# Tuning a nanobody against an Actinomycetota cyclase

The starting design is a 113-residue nanobody that sits across helices and loops of its target, a cyclase from Actinomycetota.

Target: MTTLRIEHPTPDYDAWKQVFDADPLGREQSGVRGYRILRSVGDPTLVMIDLDFDSAGEAESFLTRLRVLWQSNPLLTGNPKARVVETAESKDY

Starting design: DVQLQASGGGSVQAGGSLRLSCVASQNISSFLVVGWYRQVPGSQRERVALISNVYTELAGSVEGRFTISRDNAKNSIYLQMNNLKPEDSAVYYCRAIGRNSYWGQGTQVTVSS

Predicted complex (target, then binder):
Amino acid sequence: MTTLRIEHPTPDYDAWKQVFDADPLGREQSGVRGYRILRSVGDPTLVMIDLDFDSAGEAESFLTRLRVLWQSNPLLTGNPKARVVETAESKDY
Amino acid sequence: DVQLQASGGGSVQAGGSLRLSCVASQNISSFLVVGWYRQVPGSQRERVALISNVYTELAGSVEGRFTISRDNAKNSIYLQMNNLKPEDSAVYYCRAIGRNSYWGQGTQVTVSS
Repeated sequence: MTTLRIEHPTPDYDAWKQVFDADPLGREQSGVRGYRILRSVGDPTLVMIDLDFDSAGEAESFLTRLRVLWQSNPLLTGNPKARVVETAESKDY
Repeated sequence: DVQLQASGGGSVQAGGSLRLSCVASQNISSFLVVGWYRQVPGSQRERVALISNVYTELAGSVEGRFTISRDNAKNSIYLQMNNLKPEDSAVYYCRAIGRNSYWGQGTQVTVSS
């Protein structure tokens, strides 16, 4: 499993969430198998998003489209950080 | 609130062309992205084309046949559909996505073989 991990400041979470839910790039059609939205407990302006893919190629293609969209987005603040990662180990206790 | 009024649908033979128009009640340049979606009965709405200040994207199934454009002065977006195929038959919706997101009413496109 490959995950695209994104984080960025989100001072207006509800406005950000409306754009996320509108799904302009088409997550499922682009190969996103699932996602998680995480919010920092200690920093209410920080949002983190994990998008899961079957392959790194799909994740990197989607990230390329996201970066172009971010350049045109008047609602985003700060610079998003993004990494394509693979699960090295997972354990439930 | 923003209203989106779509028009230009109709019936056409395969290989033909149609041009859809969508007029917004206020400034579309303030949205992140505007575009066109389509829906056949029993399916979810699928993205057809998107346009922003710096970005244009077409679904693979319509690439090379459809063109999206916008005129910010007229608050309008357009979808030029060429070389239409029966699988392009659907209800087409315009959409504006930003701090708030809006759908237009659908316009039916029917392509006969």

All structures and effects described here come from computation, and none has been checked by experiment. Numbering is sequential along each chain, without an antibody scheme.

In the binder's CDR1 loop, L32 rests against target L69 and N73. CDR2 reaches target P24, R65, V68 and S72, while CDR3 meets target D12, A15, A22 and P24. Framework R47 hydrogen-bonds to the backbone of target L25 but lies near the target's similarly charged R65.

Each step makes replacements in the baseline, the best binder design so far.

## Step 1: L to I at position 32, G to S at 98, S to P at 101

Q: Binder L32 contacts target L69 and N73, G98 grazes target V19 and L75, and S101 grazes target Q18 and A22. What does replacing them do?

A: Computed binding goes down sharply, with no reliable placement. Losing glycine and adding proline may distort CDR3, though neither is tested alone.

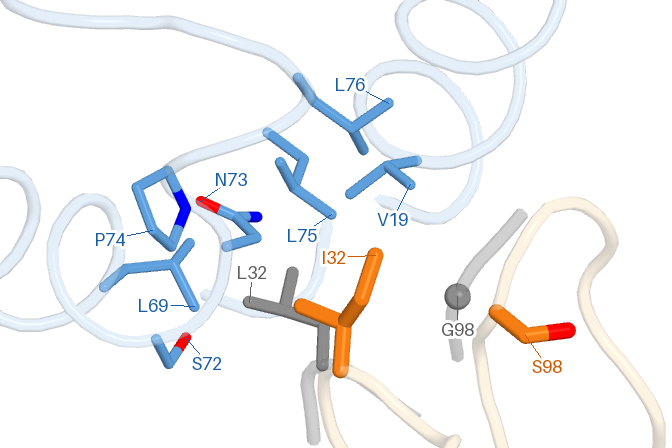
L to I at position 32 and G to S at 98 near target V19, L69 and N73, with old side chains gray, new ones orange and the target blue. These views use one predicted model apiece and draw its polar contacts as dashes; the discussion ignores those that don't recur across predictions.

## Step 2: V to Y at position 54, R to F at 95

Q: Binder V54 skims target V68 and S72, and R95 hydrogen-bonds to target A22's backbone. Do aromatic rings suit these sites?

A: The pair is predicted to be very harmful, leaving the docking uncertain. Phenylalanine cannot supply arginine's hydrogen bond, which may contribute.

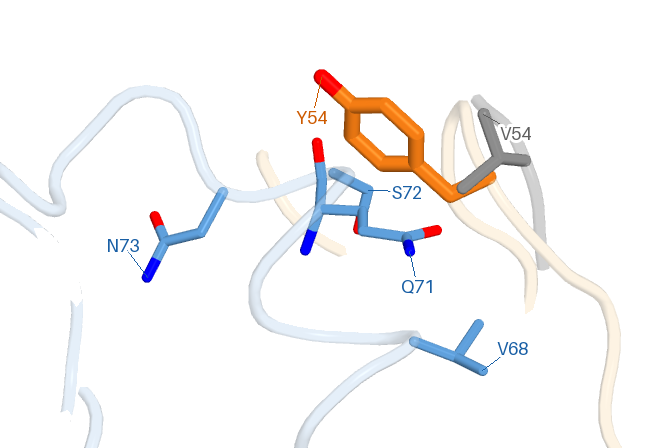
V to Y at position 54, overlaid on the earlier pose near target V68 and S72.

## Step 3: L to W at position 32, R to E at 95, G to I at 98

Q: Binder L32 meets target L69 and N73, R95 holds target A22, and G98 brushes target V19 and L75. How do added bulk and a reversed charge fare?

A: The modelled interface deteriorates greatly, and no dependable arrangement emerges. Crowding or the missing arginine could be responsible.

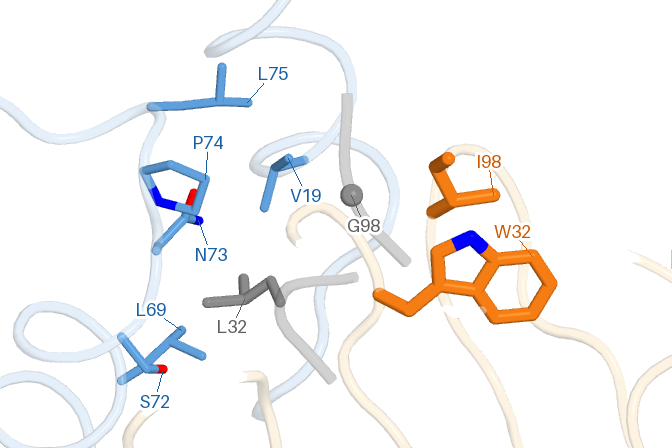
L to W at position 32 and G to I at 98 beside target V19, L69 and L75.

## Step 4: L to I at position 32, L to H at 50, S to G at 52

Q: Binder L32 touches target L69 and N73, L50 leans on target P24, and S52 hydrogen-bonds to target S72. What follows when they change together?

A: Computed binding goes down, without a trustworthy pose. Polar histidine may suit the proline ring poorly, and glycine lacks serine's hydroxyl.

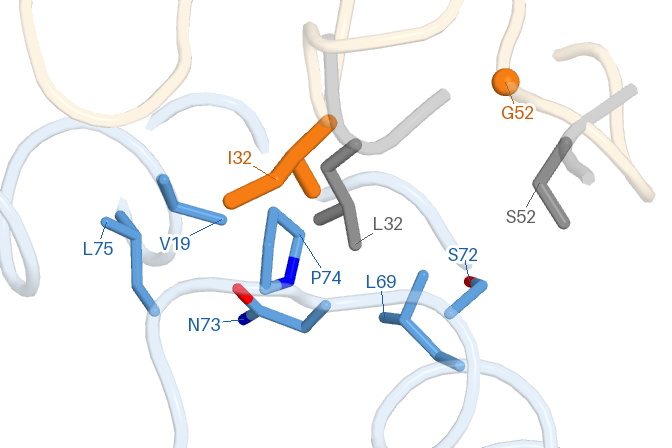
L to I at position 32 and S to G at 52 near target L69, S72 and N73.

## Step 5: E to N at position 57

Q: Binder E57 forms a salt bridge with target R65. How does a neutral amide compare?

A: It is predicted to be deleterious, and the placement becomes unclear. The charge pair probably helps anchor this pose.

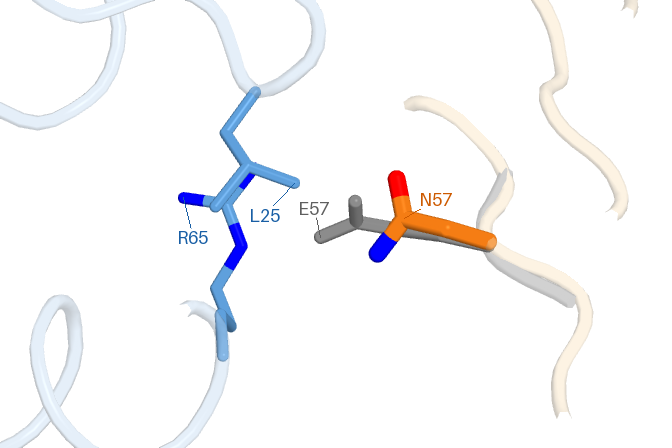
E to N at position 57, overlaid on the earlier pose beside target L25 and R65.

## Step 6: I to L at position 97, S to N at 101

Q: Binder I97 lies against target A22 and P24, while S101 skims target Q18 and A22. What do these conservative replacements bring?

A: Computed binding drops steeply, with no settled pose. Leucine branches farther from the backbone than isoleucine and may fit this patch less well.

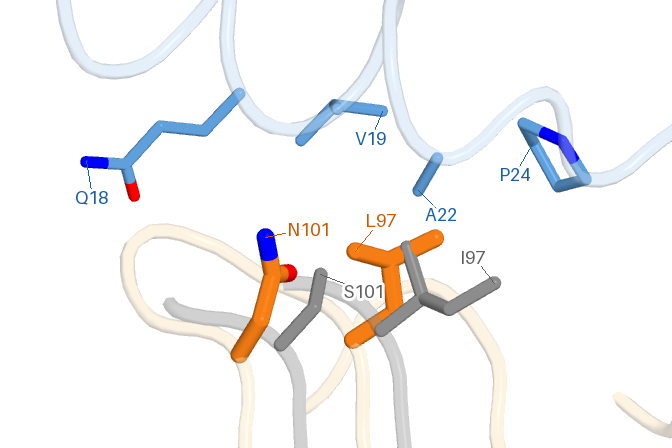
I to L at position 97 and S to N at 101 near target Q18, A22 and P24.

## Step 7: L to I at position 32, S to N at 101

Q: Still in the starting design, L32 contacts target L69 and N73, and S101 grazes target Q18 and A22. How does this pairing fare?

A: It is predicted to be strongly beneficial and becomes the baseline. Binder I32 nestles against target S72 and N73, N101 hydrogen-bonds to target Q18's side chain and backbone, and V54 gains target Q71. Asparagine's longer reach plausibly helps, though credit cannot be divided. Both replacements appeared in earlier losses, suggesting that their companions caused the trouble.

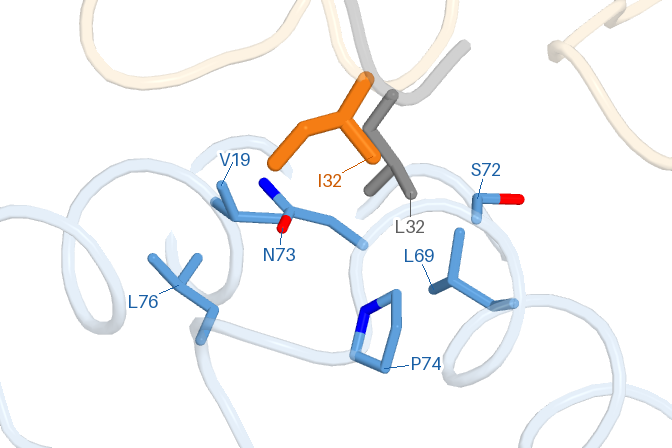
L to I at position 32 among target L69, S72 and N73.

## Step 8: E to N at position 57

Q: Binder E57 still pairs with target R65. What does asparagine do on the new baseline?

A: The modelled interface deteriorates markedly. The binder shifts, and its N57 hydrogen-bonds to target D23's backbone. Binder L50 loses target P24, and S52 its bond to target S72. New contacts with target V19, P24 and L25 apparently cannot compensate.

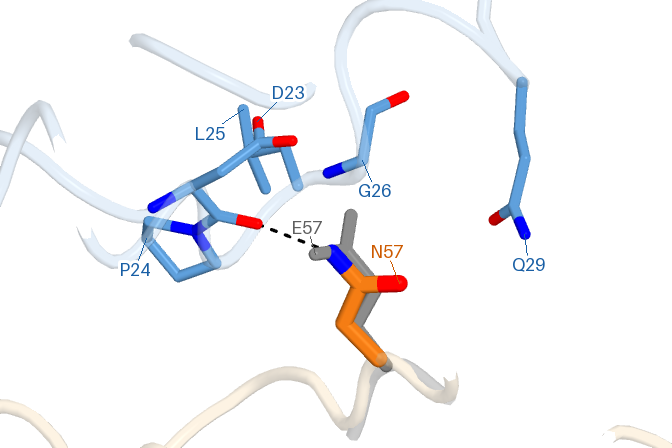
E to N at position 57 near target D23 and Q29, with the old binder overlaid on the new pose.

## Step 9: V to F at position 33, V to S at 54, N to L at 101

Q: Binder V33 brushes target L69, V54 contacts target Q71 and S72, and N101 bonds to target Q18. What does redistributing hydrophobic bulk do?

A: It is predicted to be harmful. Binder F33 reaches target P24 and L69, but S54 has no lasting contact and L101 merely rests on target Q18. The lost hydrogen bonds may outweigh the added packing.

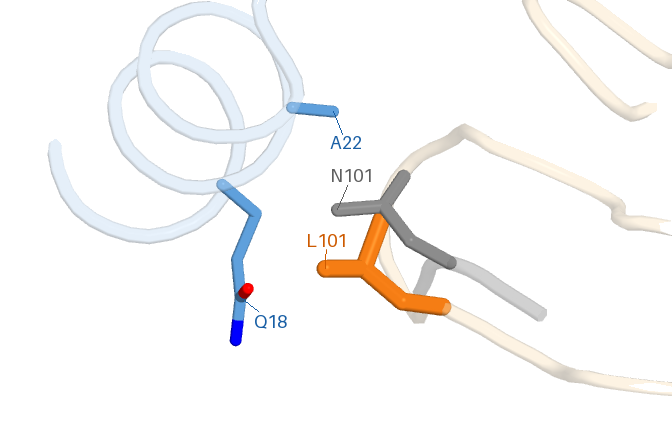
N to L at position 101 beside target Q18 and A22.

## Step 10: I to L at position 32, L to Y at 58, N to S at 101

Q: Binder I32 touches target S72 and N73, N101 bonds to target Q18, and L58 has no regular partner. How do two reversions and a tyrosine fare?

A: Computed binding goes far down. Binder L32 regains target L69, but S101 only grazes the target and Y58 finds no stable contact. Undoing step 7 is the likely cost.

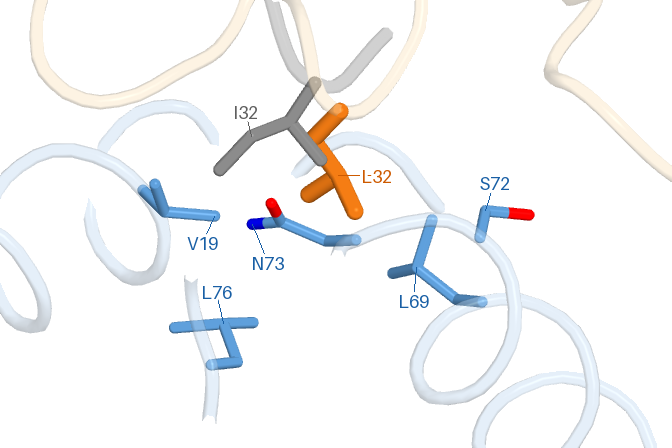
I to L at position 32 near target L69, S72 and N73.

## Step 11: Y to F at position 55

Q: Binder Y55 lies on target V68 and L69. What happens without its hydroxyl?

A: The modelled interface improves, and F55 joins the baseline. The ring keeps the same partners, so contacts alone do not explain the gain. This nonpolar patch may simply prefer a ring with no polar group to bury.

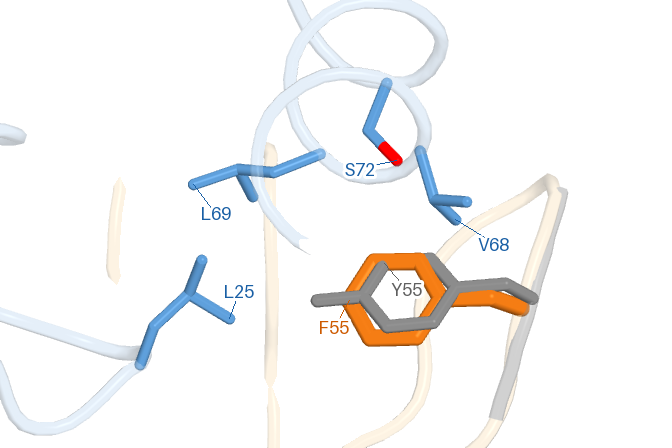
Y to F at position 55 beside target L25, V68 and L69.

## Step 12: S to Y at position 52, N to Q at 53, R to K at 99

Q: Binder S52 bonds to target S72, N53 skims target Q71 and S72, and R99 touches target A15 and forms a salt bridge with target D12. What do these replacements yield?

A: They are predicted to be highly deleterious. Binder Y52 contacts target L25, V68 and L69, and Q53 bonds to target S72, but K99 lacks the salt bridge, and binder I32 and V54 lose packing. Keeping the positive charge seems insufficient here.

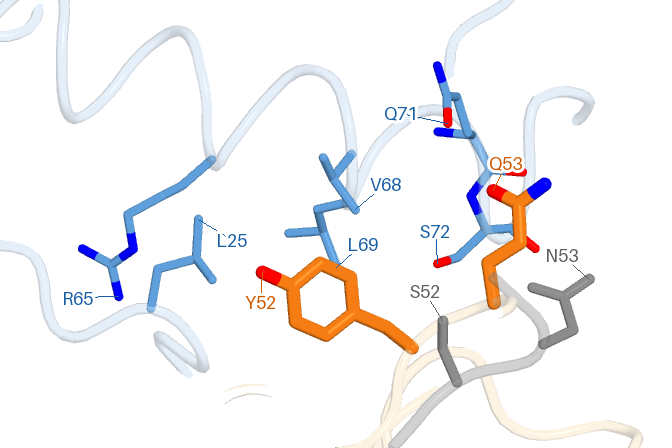
S to Y at position 52 and N to Q at 53 near target V68, L69 and S72.

## Step 13: I to L at position 97

Q: Binder I97 now sits against target V19, A22 and P24. How does its isomer do alone?

A: Computed binding falls heavily, and no convincing placement remains. Since size is unchanged, branching probably matters in this setting.

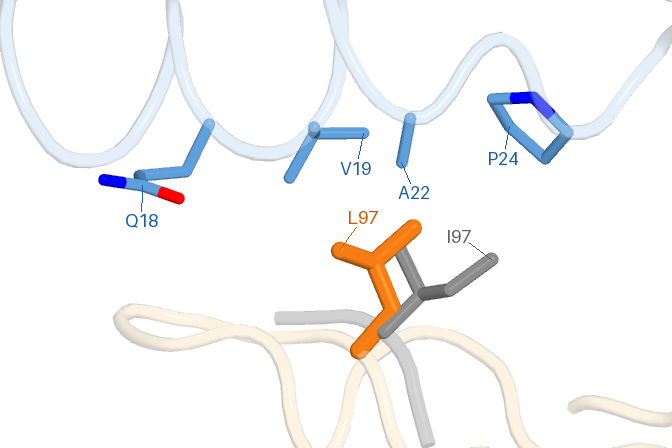
I to L at position 97 among target V19, A22 and P24.

## Step 14: S to F at position 52, I to R at 97, G to S at 98

Q: Binder S52 bonds to target S72, I97 covers target V19, A22 and P24, and G98 brushes target A15, Q18 and V19. What do larger side chains do?

A: The modelled interface deteriorates severely, leaving the pose unresolved. A charge on a nonpolar patch is one possible cause.

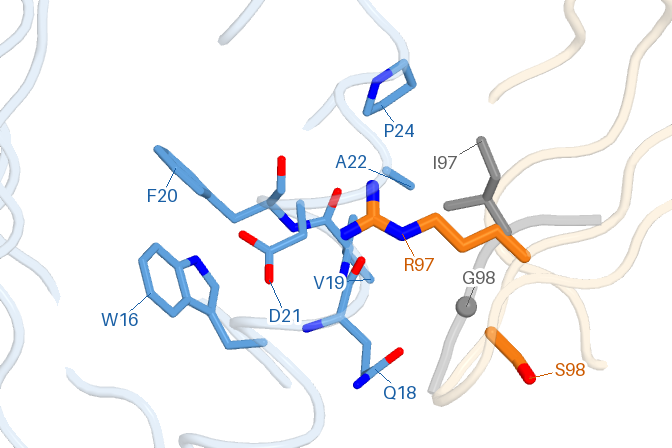
I to R at position 97 and G to S at 98, overlaid on the earlier pose near target V19, A22 and P24.

## Step 15: R to L at position 99

Q: Binder R99 pairs with target D12 and leans on target A15. How does a purely hydrophobic residue compare?

A: Leucine is predicted to be very harmful. It only skims target A15 and Q18, and binder I97 loses target V19. Arginine's reach and charge likely steady CDR3.

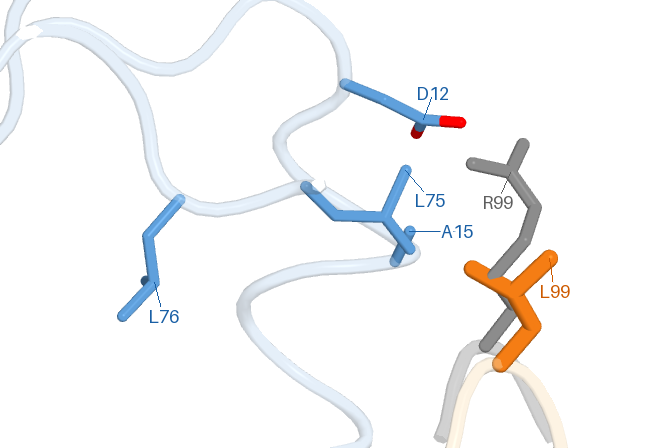
R to L at position 99 near target D12 and A15.

## Step 16: S to A at position 52, E to N at 57, I to L at 97

Q: Binder S52 bonds to target S72, E57 pairs with target R65, and I97 covers target V19, A22 and P24. What happens when all are replaced?

A: Computed binding goes up, making this the baseline. The binder shifts: A52 meets target P24, N57 hydrogen-bonds to target Q29, and L97 rests on target Q18 and V19. Binder R47 leaves the repulsion of target R65 for a salt bridge with target D23.

Binder N57 and L97 were each predicted to be harmful alone. They may suit this new seating, perhaps enabled by the small A52, although that replacement is never isolated.

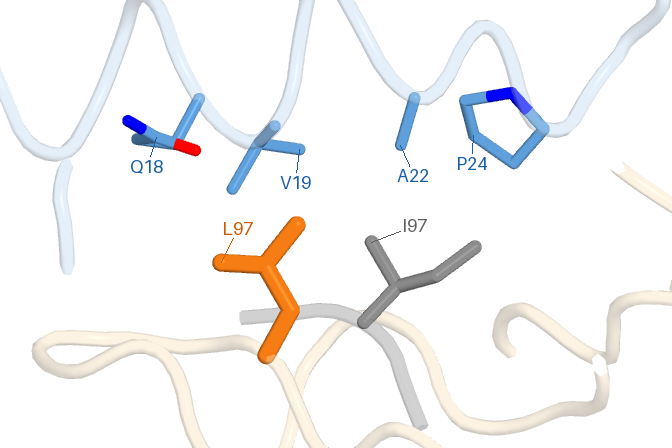
I to L at position 97 beside target Q18 and V19.

## Step 17: L to F at position 97, N to S at 101

Q: Binder L97 contacts target Q18 and V19, while N101 now just grazes that Q18. What do a ring and a shorter polar residue bring?

A: The combination is predicted to be deleterious. Binder F97 adds target A22 and S101 bonds to target Q18, but binder N53 loses its bond to target V68's backbone. These mixed changes do not clearly explain the decline.

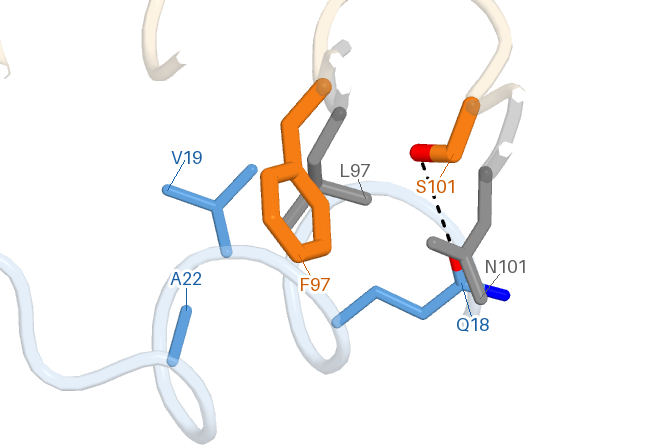
L to F at position 97 and N to S at 101 near target Q18, V19 and A22.

## Step 18: L to Y at position 58, L to P at 97

Q: Binder L58 bonds through its backbone to target Q29, and L97 touches target Q18 and V19. How do tyrosine and proline fare?

A: Computed binding goes down sharply, with no credible docking. Proline may bend CDR3 out of shape, though tyrosine could contribute.

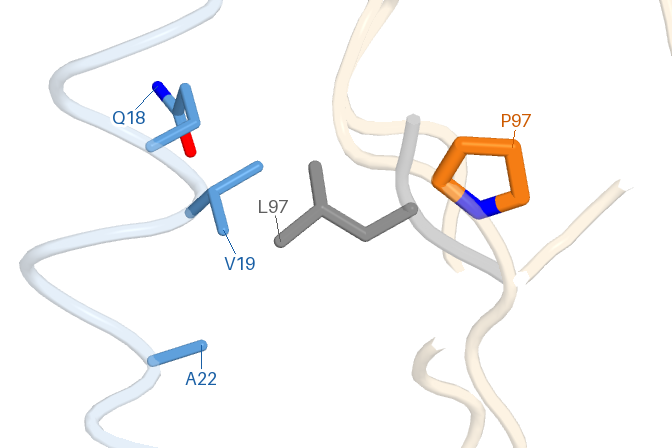
L to P at position 97, overlaid on the earlier pose beside target Q18, V19 and A22.

## Step 19: L to V at position 97, R to T at 99

Q: Binder L97 meets target Q18 and V19, while R99 now bonds to target P74's backbone and lies along target L75. What does shortening both do?

A: The modelled interface deteriorates greatly. Binder V97 keeps the same partners, but T99 only brushes target D12 and A15, and F55 loses target L69. Losing arginine's reach is the likelier cause.

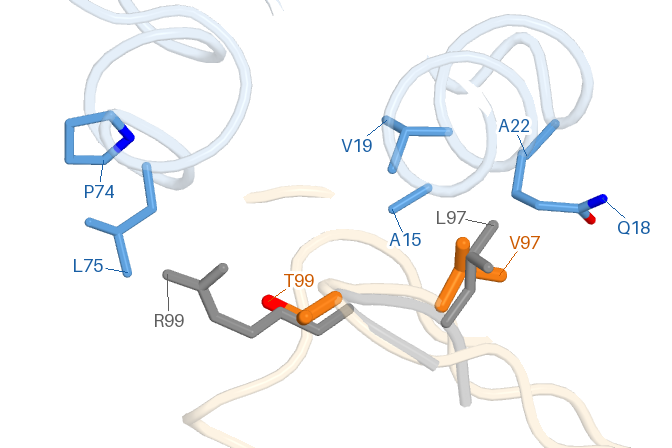
L to V at position 97 and R to T at 99 near target Q18, V19, P74 and L75.

## The resulting design

The best design comes from step 16 and carries the replacements from steps 7 and 11. Its predicted binding is far better than the start's, and its interface is modelled with confidence.

Final design: DVQLQASGGGSVQAGGSLRLSCVASQNISSFIVVGWYRQVPGSQRERVALIANVFTNLAGSVEGRFTISRDNAKNSIYLQMNNLKPEDSAVYYCRALGRNNYWGQGTQVTVSS

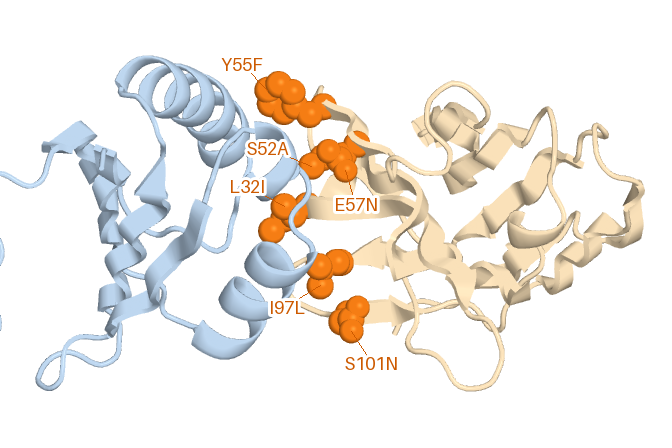
The final complex, with the target pale blue, the binder pale orange and side chains that differ from the start as orange spheres.

## What this target wants

The predictions favor closely fitted nonpolar side chains: binder I32 against target V19 and N73 to L75, binder V33 and A52 on target P24, and binder L50 on target A22. Binder F55 covers target L25, R65, V68 and L69, and L97 meets target Q18 and V19.

Around these, they favor polar anchors: binder R47 with target D23, N53 with target V68 and S72, N57 with target Q29, and R95 with target Q18. Binder R99 reaches target P74 and L75, and every variant lacking it fares far worse.

They disfavor combinations that put proline in CDR3, replace binder R95 or G98, or place a ring at binder position 52. Binder N57 and L97 are favored only together with A52, so the three are best kept as a set.